Q: The starting design is an 86-residue minibinder against a bacterial thioredoxin-dependent peroxiredoxin.

Target sequence: MNPLKAGDIAPKFSLPDQDGEQVNLTDFQGQRVLVYFYPKAMTPGCTVQACGLRDNMDELKKAGVEVLGISTDKPEKLSRFAEKELLNFTLLSDEDHQVCEQFGVWGEKTFMGKTYDGIHRISFLIDADGKWNMSLTTSKPATTTTWC

Starting design: DQKEMEEMARNLYAYVKQTKNDPNTEQELLNEIEDFVETVPSRKEKELLVLAIGLALRMAEKDGEKGVARMIRRAYLLAKEVLKNQ

The predicted pose of the binder on its target:
């Protein structure tokens, strides 16, 4: 697994959102975009993460940051997730995990002596300058601990 | 199944014990529990996982590892919550 690094160009993608509408990363040229990856909508940890972003959207918008949340859930499940939790940002469906692989966040995980493939919770801040430069945000201390 | 549960419990306890002084360990543990429970396809395997976490909790309590036990207890409760919502 090789996550994208600061200075790498973000892969272009087109994915359906929670309403089934195609969203292109290029739609956000000129804006900073926080792309975050999470394994599964409507699970307790992923819900806390999403609600934390929802509650801080005013600050993110003031900083000129748009938010895209990517998981392997179907658009219909993402729609129910957004409606249930009153999410105010875009959720994207990467059912075949191809965009996750392009960002280098899909791969083998080991836990309790067992291995499985899945999404590593990594966030990417893509800058506004027409070349998508990334800074890797560790998903652990800044992202997960600030939203409880 | 019994032997597998015990091995999983020992792996969990060792992991948390080895990393107990890392301030990120608790949140990483909770994230991994949730992700792993959601990946396991059968209810039988999910129940085995919950039992293994419970056994790891008892190991930590028996050893007097209060900080480790607290973190594993949170993981145990989370795993049960995820299983309930299946």
């Amino acid at each position: 697994m090789n996550p994208l690094k600061a200075g790498d160009i973000a892969p272009k993608f087109s994915l359906p959102d929670q309403d089934g509408e195609q969203v292109n990363l290029t739609d956000f040229q000129g804006q900073r975009v926080l792309v975050y990856f999470y394994p599964k909508a409507m699970t307790p940890g992923c819900t806390v993460q999403a609600c934390g972003l929802r509650d801080n959207m005013d600050e993110l918008k003031k900083a000129g940051v748009e938010v895209l949340g990517i998981s392997t859930d179907k658009p219909e499940k993402l729609s129910r997730f957004a409606e249930k939790e009153l999410l105010n940002f875009t959720l994207l469906s990467d059912e075949d995990h191809q965009v996750c692989e392009q960002f280098g966040v899909w791969g083998e995980k080991t836990f309790m002596g067992k291995t499985y493939d899945g999404i590593h919770r990594i966030s990417f801040l893509i800058d506004a300058d027409g070349k998508w430069n990334m800074s890797l945000t560790t998903s652990k201390p800044a992202t997960t601990t600030t939203w409880c | 199944d019994q032997k597998e549960m015990e091995e999983m419990a020992r792996n969990l306890y060792a992991y948390v014990k080895q990393t107990k002084n890392d301030p990120n360990t608790e949140q990483e543990l909770l994230n991994e529990i949730e992700d792993f429970v959601e990946t396991v396809p059968s209810r039988k395997e999910k129940e085995l996982l919950v039992l293994a976490i419970g056994l790891a909790l008892r190991m930590a309590e028996k050893d007097g590892e209060k900080g480790v036990a607290r973190m594993i207890r949170r993981a145990y409760l989370l795993a049960k919550e995820v299983l309930k919502n299946q």

How does the binder sit?

A: All structures and outcomes here are computed, and no experiment supports them. Binder helix 2 lies across the site. Its Glu34 hydrogen-bonds to target Thr43 and the backbone of Gly45 and Cys46, and forms a salt bridge with target Arg121. Binder Asp35 pairs with target Lys109 and Arg121. Helices 1 to 3 gather around target Phe111 and Met112, while helix 4 rests against target Pro44.

Q: Binder Glu28 forms a salt bridge with target Lys140, and binder Glu32 lies against target Phe111. What does E28R+E32Y do?

A: The design ranks lower than the start, which remains the current lead. No reliable binding arrangement emerges. Arginine may repel the lysine, or tyrosine may crowd the phenylalanine, but the effects cannot be separated.

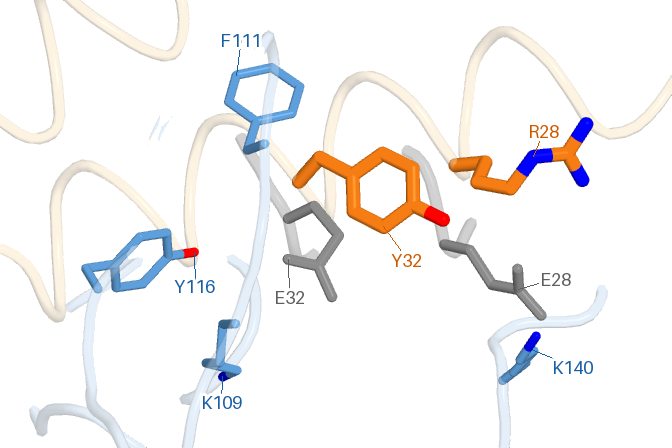
E28R+E32Y is shown with old side chains in gray, new ones in orange, and target Lys109, Phe111, Tyr116 and Lys140 in blue. Each close-up shows one of several predicted models, with close polar atoms joined by dashes; a bond that most other predictions lack is treated as absent in the text.

Q: And N24L+E34I? Binder Asn24 has no consistent partner, while Glu34 holds that polar network.

A: This pair underperforms in silico, and its placement on the target is uncertain. Isoleucine cannot supply glutamate's hydrogen bonds or charge, a plausible cause, although N24L may contribute.

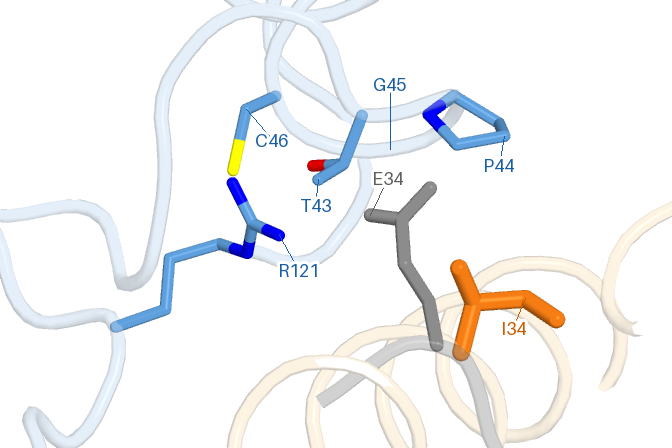
E34I appears with target Thr43, Pro44, Gly45, Cys46 and Arg121.

Q: What about E32D, which shortens the binder side chain touching target Phe111?

A: It is predicted to bind more tightly and becomes the current lead. Asp32 keeps that contact. The backbone of binder Phe36 gains a hydrogen bond to target Tyr116, binder Val40 meets the same tyrosine, and binder Leu49 reaches target Phe111. The shorter acid may let the surfaces settle together.

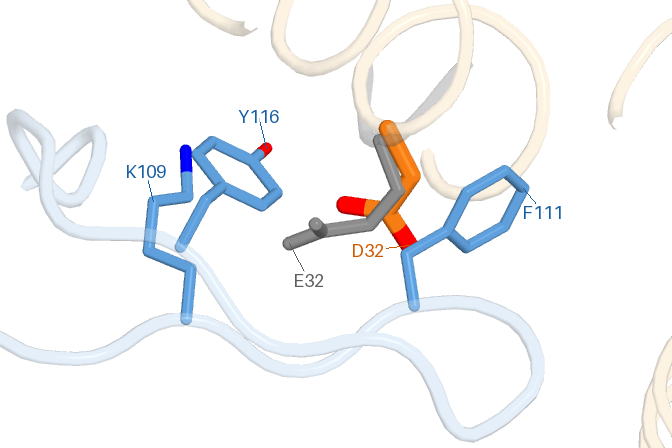
E32D is drawn beside target Lys109, Phe111 and Tyr116.

Q: Binder Leu49, in helix 3, now touches target Phe111 and Met112. How does L49G fare?

A: It is computed to be unfavorable. Gly49 only grazes target Met112, and binder Asp35 loses its salt bridge to target Arg121 as other contacts rearrange. Removing the leucine probably takes away useful hydrophobic cover.

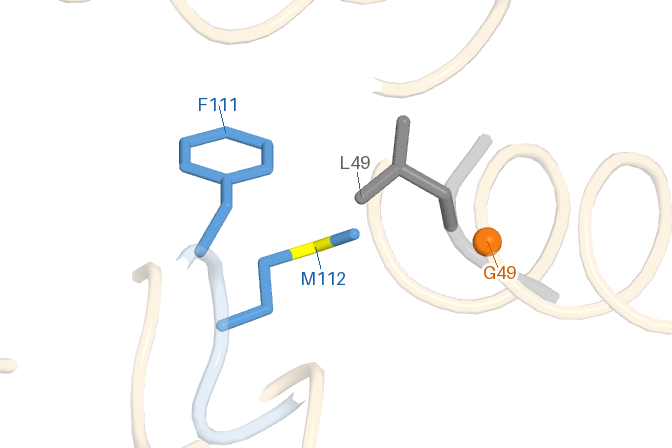
L49G is shown with target Phe111 and Met112.

Q: Binder Leu12 in helix 1 contacts target Met112, and binder Val82 in helix 4 brushes target Pro44. What comes of L12N+V82Y?

A: The expected result is a weaker binder. Both new residues touch those same partners, but binder Glu34 loses its hydrogen bond to target Thr43 and its salt bridge. A polar amide may suit methionine poorly, or the bulky tyrosine may nudge the binder aside.

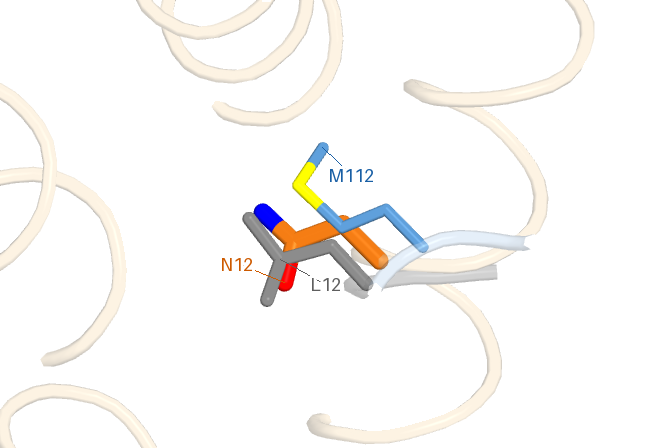
L12N appears next to target Met112.

Q: What about N24Y+L29I in helix 2? Binder Asn24 skims target Lys140, and binder Leu29 leans on target Phe111.

A: That design ranks lower. Binder Tyr24 reaches target Thr143, and Ile29 stays on target Phe111, but binder Phe36 loses contact with that ring. Isoleucine's branching might disturb the cluster, though neither substitution is isolated.

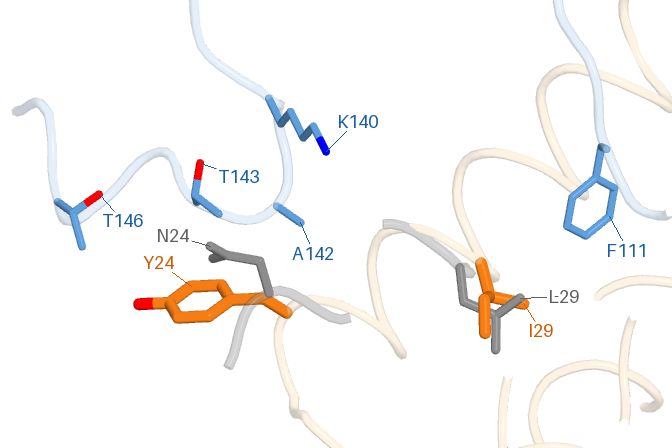
N24Y+L29I is drawn with target Phe111, Lys140, Ala142, Thr143 and Thr146.

Q: Binder Asp32 sits against target Phe111. What happens with D32M?

A: It is predicted to bind more weakly. Met32 still meets the ring, and hydrogen bonds appear elsewhere, but binder Glu34 loses its hydrogen bond to target Thr43 and its salt bridge to target Arg121. The longer side chain may displace that polar network.

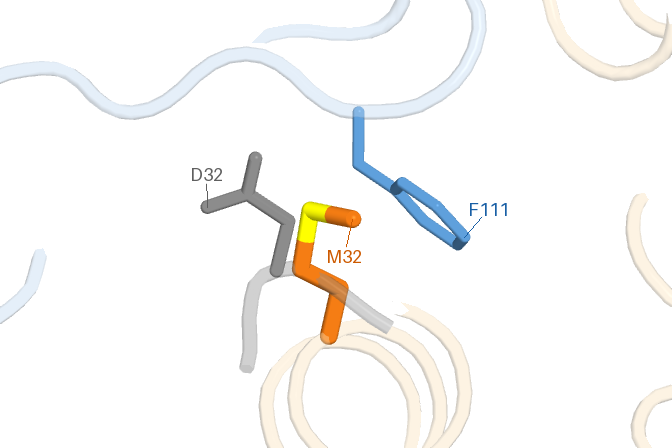
D32M is shown against target Phe111.

Q: How about E34F, replacing the binder glutamate that bonds to target Thr43, Gly45, Cys46 and Arg121?

A: It underperforms the current lead in silico. Phe34 rests on target Thr43 and Pro44 with none of those polar bonds. Backbone amides near the start of a helix often welcome a carboxylate, and an aromatic ring is probably a poor replacement.

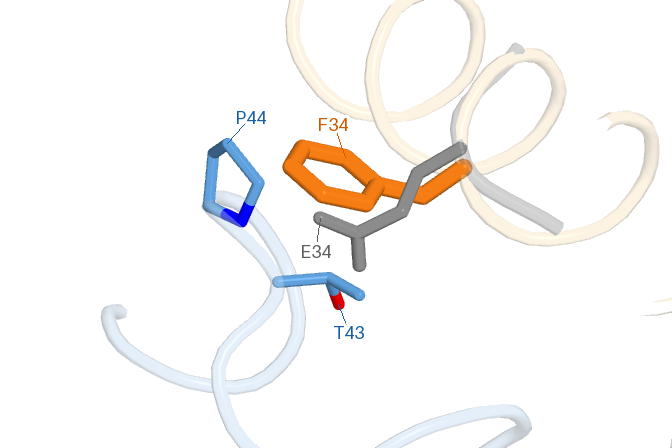
E34F appears with target Thr43 and Pro44, the old binder overlaid on the new pose.

Q: Binder Ile33 touches target Phe111, while binder Glu38 touches target Thr43 and forms a salt bridge with target Lys40. What does I33T+E38A give?

A: It ranks higher, and both substitutions join E32D in the current lead. Thr33 keeps the ring contact, and Ala38 touches the lysine without a salt bridge. Binder Asn11 gains a hydrogen bond to the backbone of target Met112, and binder Leu12 reaches target Phe111, while binder Val40 and Leu49 lose contacts. Smaller side chains may let helix 1 settle closer, but neither can be credited alone.

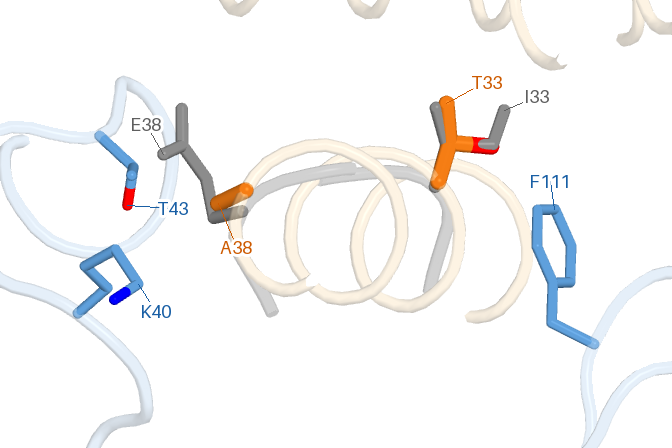
I33T+E38A is drawn with target Lys40, Thr43 and Phe111.

Q: Binder Glu34 retains its hydrogen bonds and salt bridge here. What is the effect of E34M?

A: The design is predicted to bind far more weakly. Met34 touches only target Pro44. Methionine has a similar reach to glutamate, which suggests that the carboxylate is what matters.

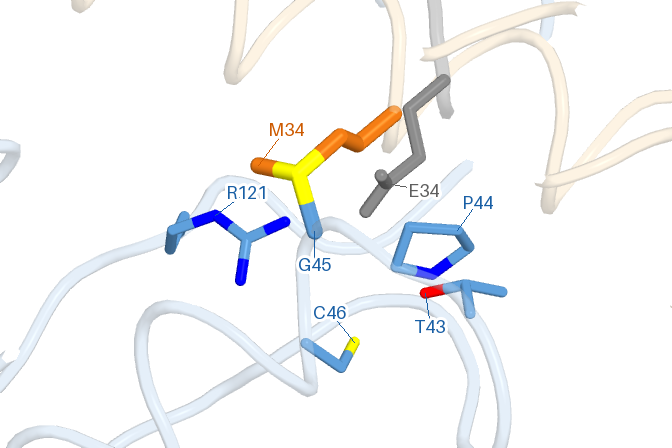
E34M is shown among target Thr43, Pro44, Gly45, Cys46 and Arg121.

Q: Binder Asn24 now hydrogen-bonds to target Lys140, and binder Leu49 only grazes target Met112. How does N24M+L49G do?

A: It outperforms the current lead in silico and takes its place. Met24 lies against the lysine, and Gly49 remains marginal. Binder Phe36 trades target Lys114 for Met112, and binder Val40 regains target Tyr116. L49G alone ranks lower in the earlier background, but here the leucine has little contact left to lose. Its removal may therefore cost less, or N24M may outweigh the cost.

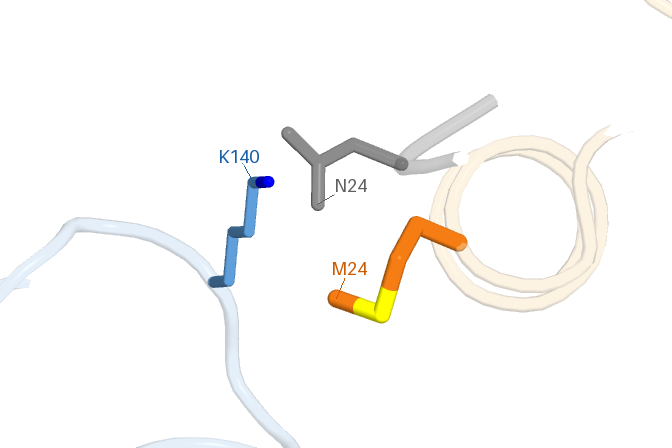
N24M appears beside target Lys140.

Q: And I53L, where binder helix 3 meets target Met112?

A: The ranking is essentially unchanged, so Ile53 stays. Leucine keeps the contact, and binder Asn11 moves its hydrogen bond from the backbone of target Met112 to that of Gly113. Either hydrophobic isomer seems adequate.

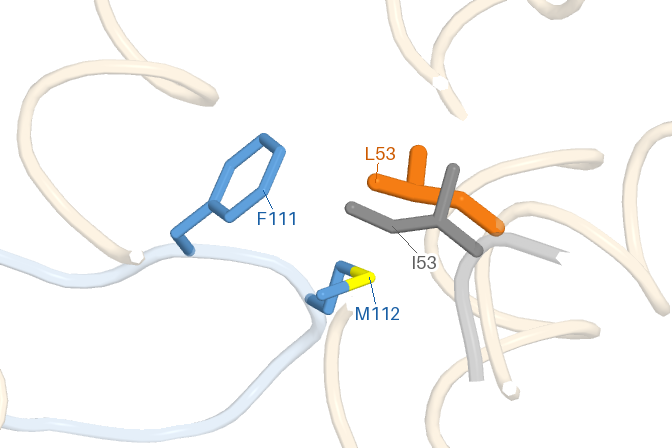
I53L is drawn with target Phe111 and Met112.

Q: Binder Leu29 touches target Phe111, and binder Phe36 touches target Phe111, Met112 and Tyr116. What follows from L29V+F36G?

A: This is expected to be a much weaker binder. Val29 has no lasting contact, and Gly36 scarcely reaches target Phe111 and Tyr116. The binder shifts, and its Leu12 and Asp32 also leave target Phe111. The pair probably hollows out the hydrophobic cluster, and glycine may loosen helix 2.

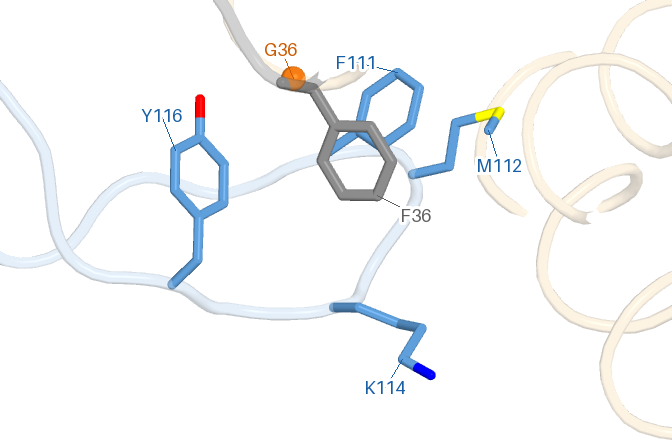
F36G is shown with target Phe111, Met112, Lys114 and Tyr116.

Q: What does E34L do, in place of the binder carboxylate linking target Thr43, Gly45, Cys46 and Arg121?

A: It ranks far lower. Leu34 touches target Thr43 and Pro44 without polar bonds, and binder Asn31 and Glu81 lose contacts too. Nonpolar contact apparently cannot make up for the missing network.

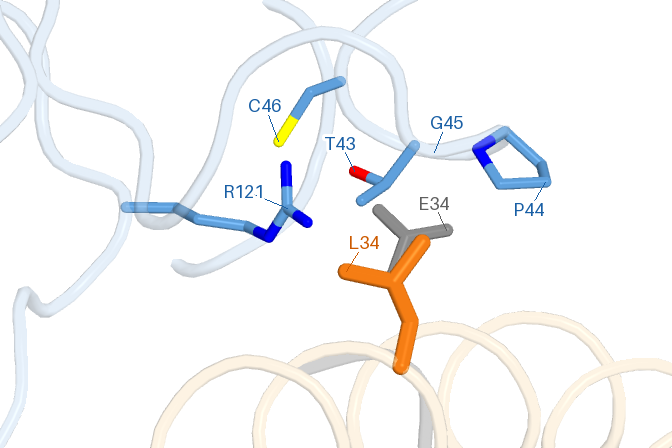
E34L appears among target Thr43, Pro44, Gly45, Cys46 and Arg121.

Q: Binder Glu45, in helix 3, has no regular contact with the target. What about E45M?

A: It is computed to be favorable and enters the current lead. Met45 only brushes target Lys114. Binder Thr39 moves from target Tyr116 to Lys40, binder Gln86 hydrogen-bonds to that lysine, and binder Asn11 loses its bond to the backbone of target Met112. These contacts do not clearly explain the gain.

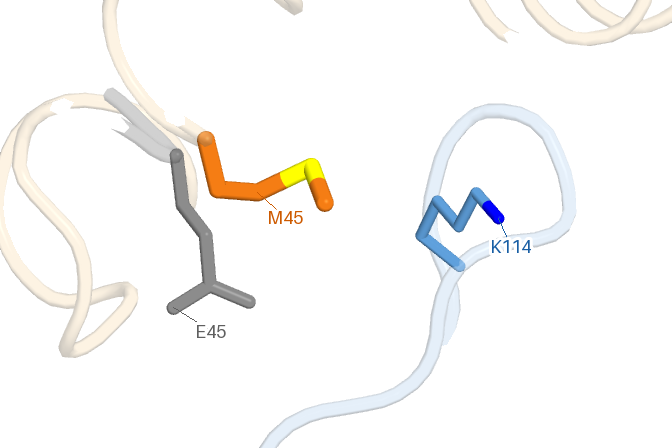
E45M is drawn near target Lys114.

Q: Binder Glu28 has no stable partner in the current lead. How does E28S compare?

A: It ranks about level and is not carried forward. Ser28 makes only glancing contact with target Ser139, so there seems to be little at stake at this edge.

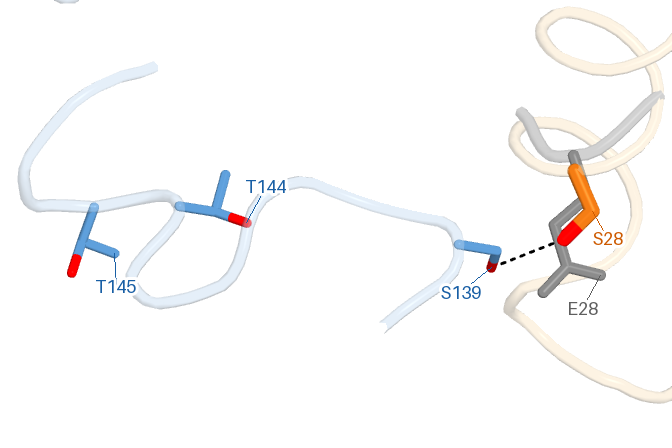
E28S is shown with target Ser139, Thr144 and Thr145.

Q: And E34W, with binder Glu34 still bonded to target Thr43, Gly45, Cys46 and Arg121?

A: It underperforms by a wide margin in silico. Trp34 lies on target Met42 and Pro44, and the polar network is gone. Binder Ala38 and Gln86 also lose hydrogen bonds to target Lys40. The uncharged indole is probably too large to sit where the carboxylate does.

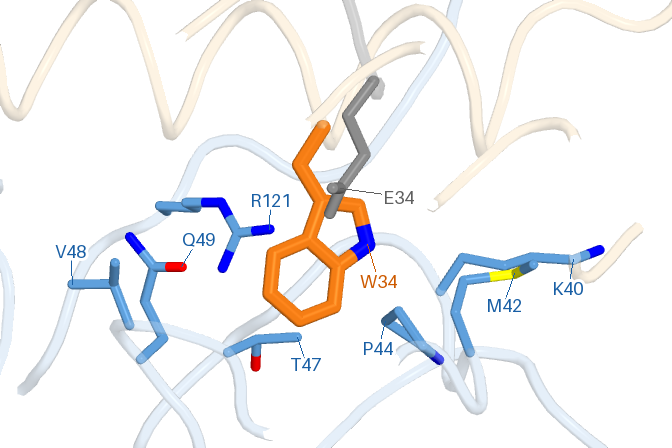
E34W appears with target Lys40, Met42, Pro44, Thr47, Val48, Gln49 and Arg121.

Q: Binder Thr33 rests against target Phe111. What does T33V change?

A: Predicted binding is about the same, and Thr33 stays. Valine keeps the contact, and binder Glu28 regains its salt bridge to target Lys140. Valine and threonine are similar in shape, so the hydroxyl appears dispensable.

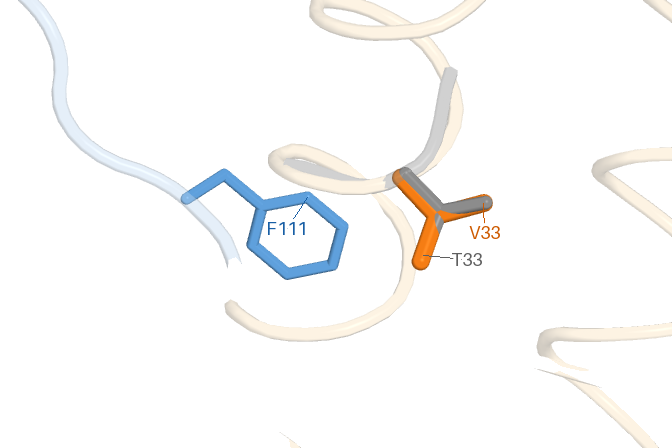
T33V is drawn against target Phe111.

Q: Which design ranks highest overall?

A: The one carrying N24M+E32D+I33T+E38A+E45M+L49G. It ranks far higher than the start, and its interface is predicted with confidence.

Final design: DQKEMEEMARNLYAYVKQTKNDPMTEQELLNDTEDFVATVPSRKMKELGVLAIGLALRMAEKDGEKGVARMIRRAYLLAKEVLKNQ

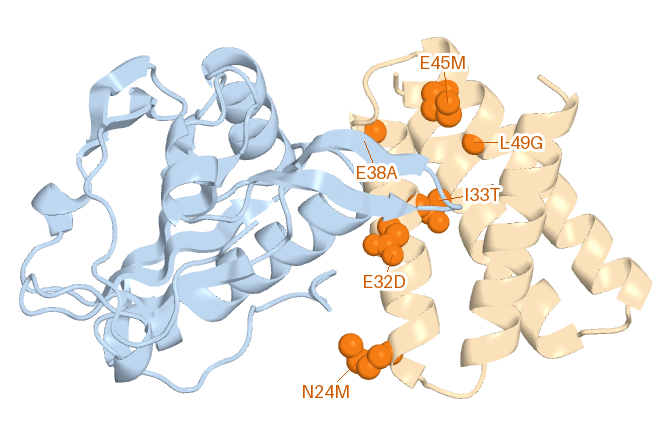
The whole final complex shows the target in pale blue, the binder in pale orange, and side chains that differ from the start as orange spheres.

Q: What does this target want from a binder?

A: The predictions favor two anchors. One is polar: glutamate at binder position 34, bonding to target Thr43, the backbone of Gly45 and Cys46, and Arg121, with binder Asp35 pairing with target Lys109 and Arg121. The other is a hydrophobic cradle for target Phe111 and Met112, built from binder Met8, Leu12, Leu29, the aromatic Phe36, and isoleucine or leucine at 53. Binder Leu78 and Val82 add cover over target Pro44.

Near the anchors, the predictions favor compact binder side chains: aspartate at 32, and threonine or valine at 33 alongside alanine at 38. At the rim, they favor methionine at 45, and at 24 in combination with Gly49.

They disfavor hydrophobic or aromatic replacements for binder Glu34, longer side chains at 32, and trimming Leu29 and Phe36 together. Removing a side chain that covers the target's hydrophobic patch also looks costly, so a position such as 49 is best judged by its contacts in the current lead.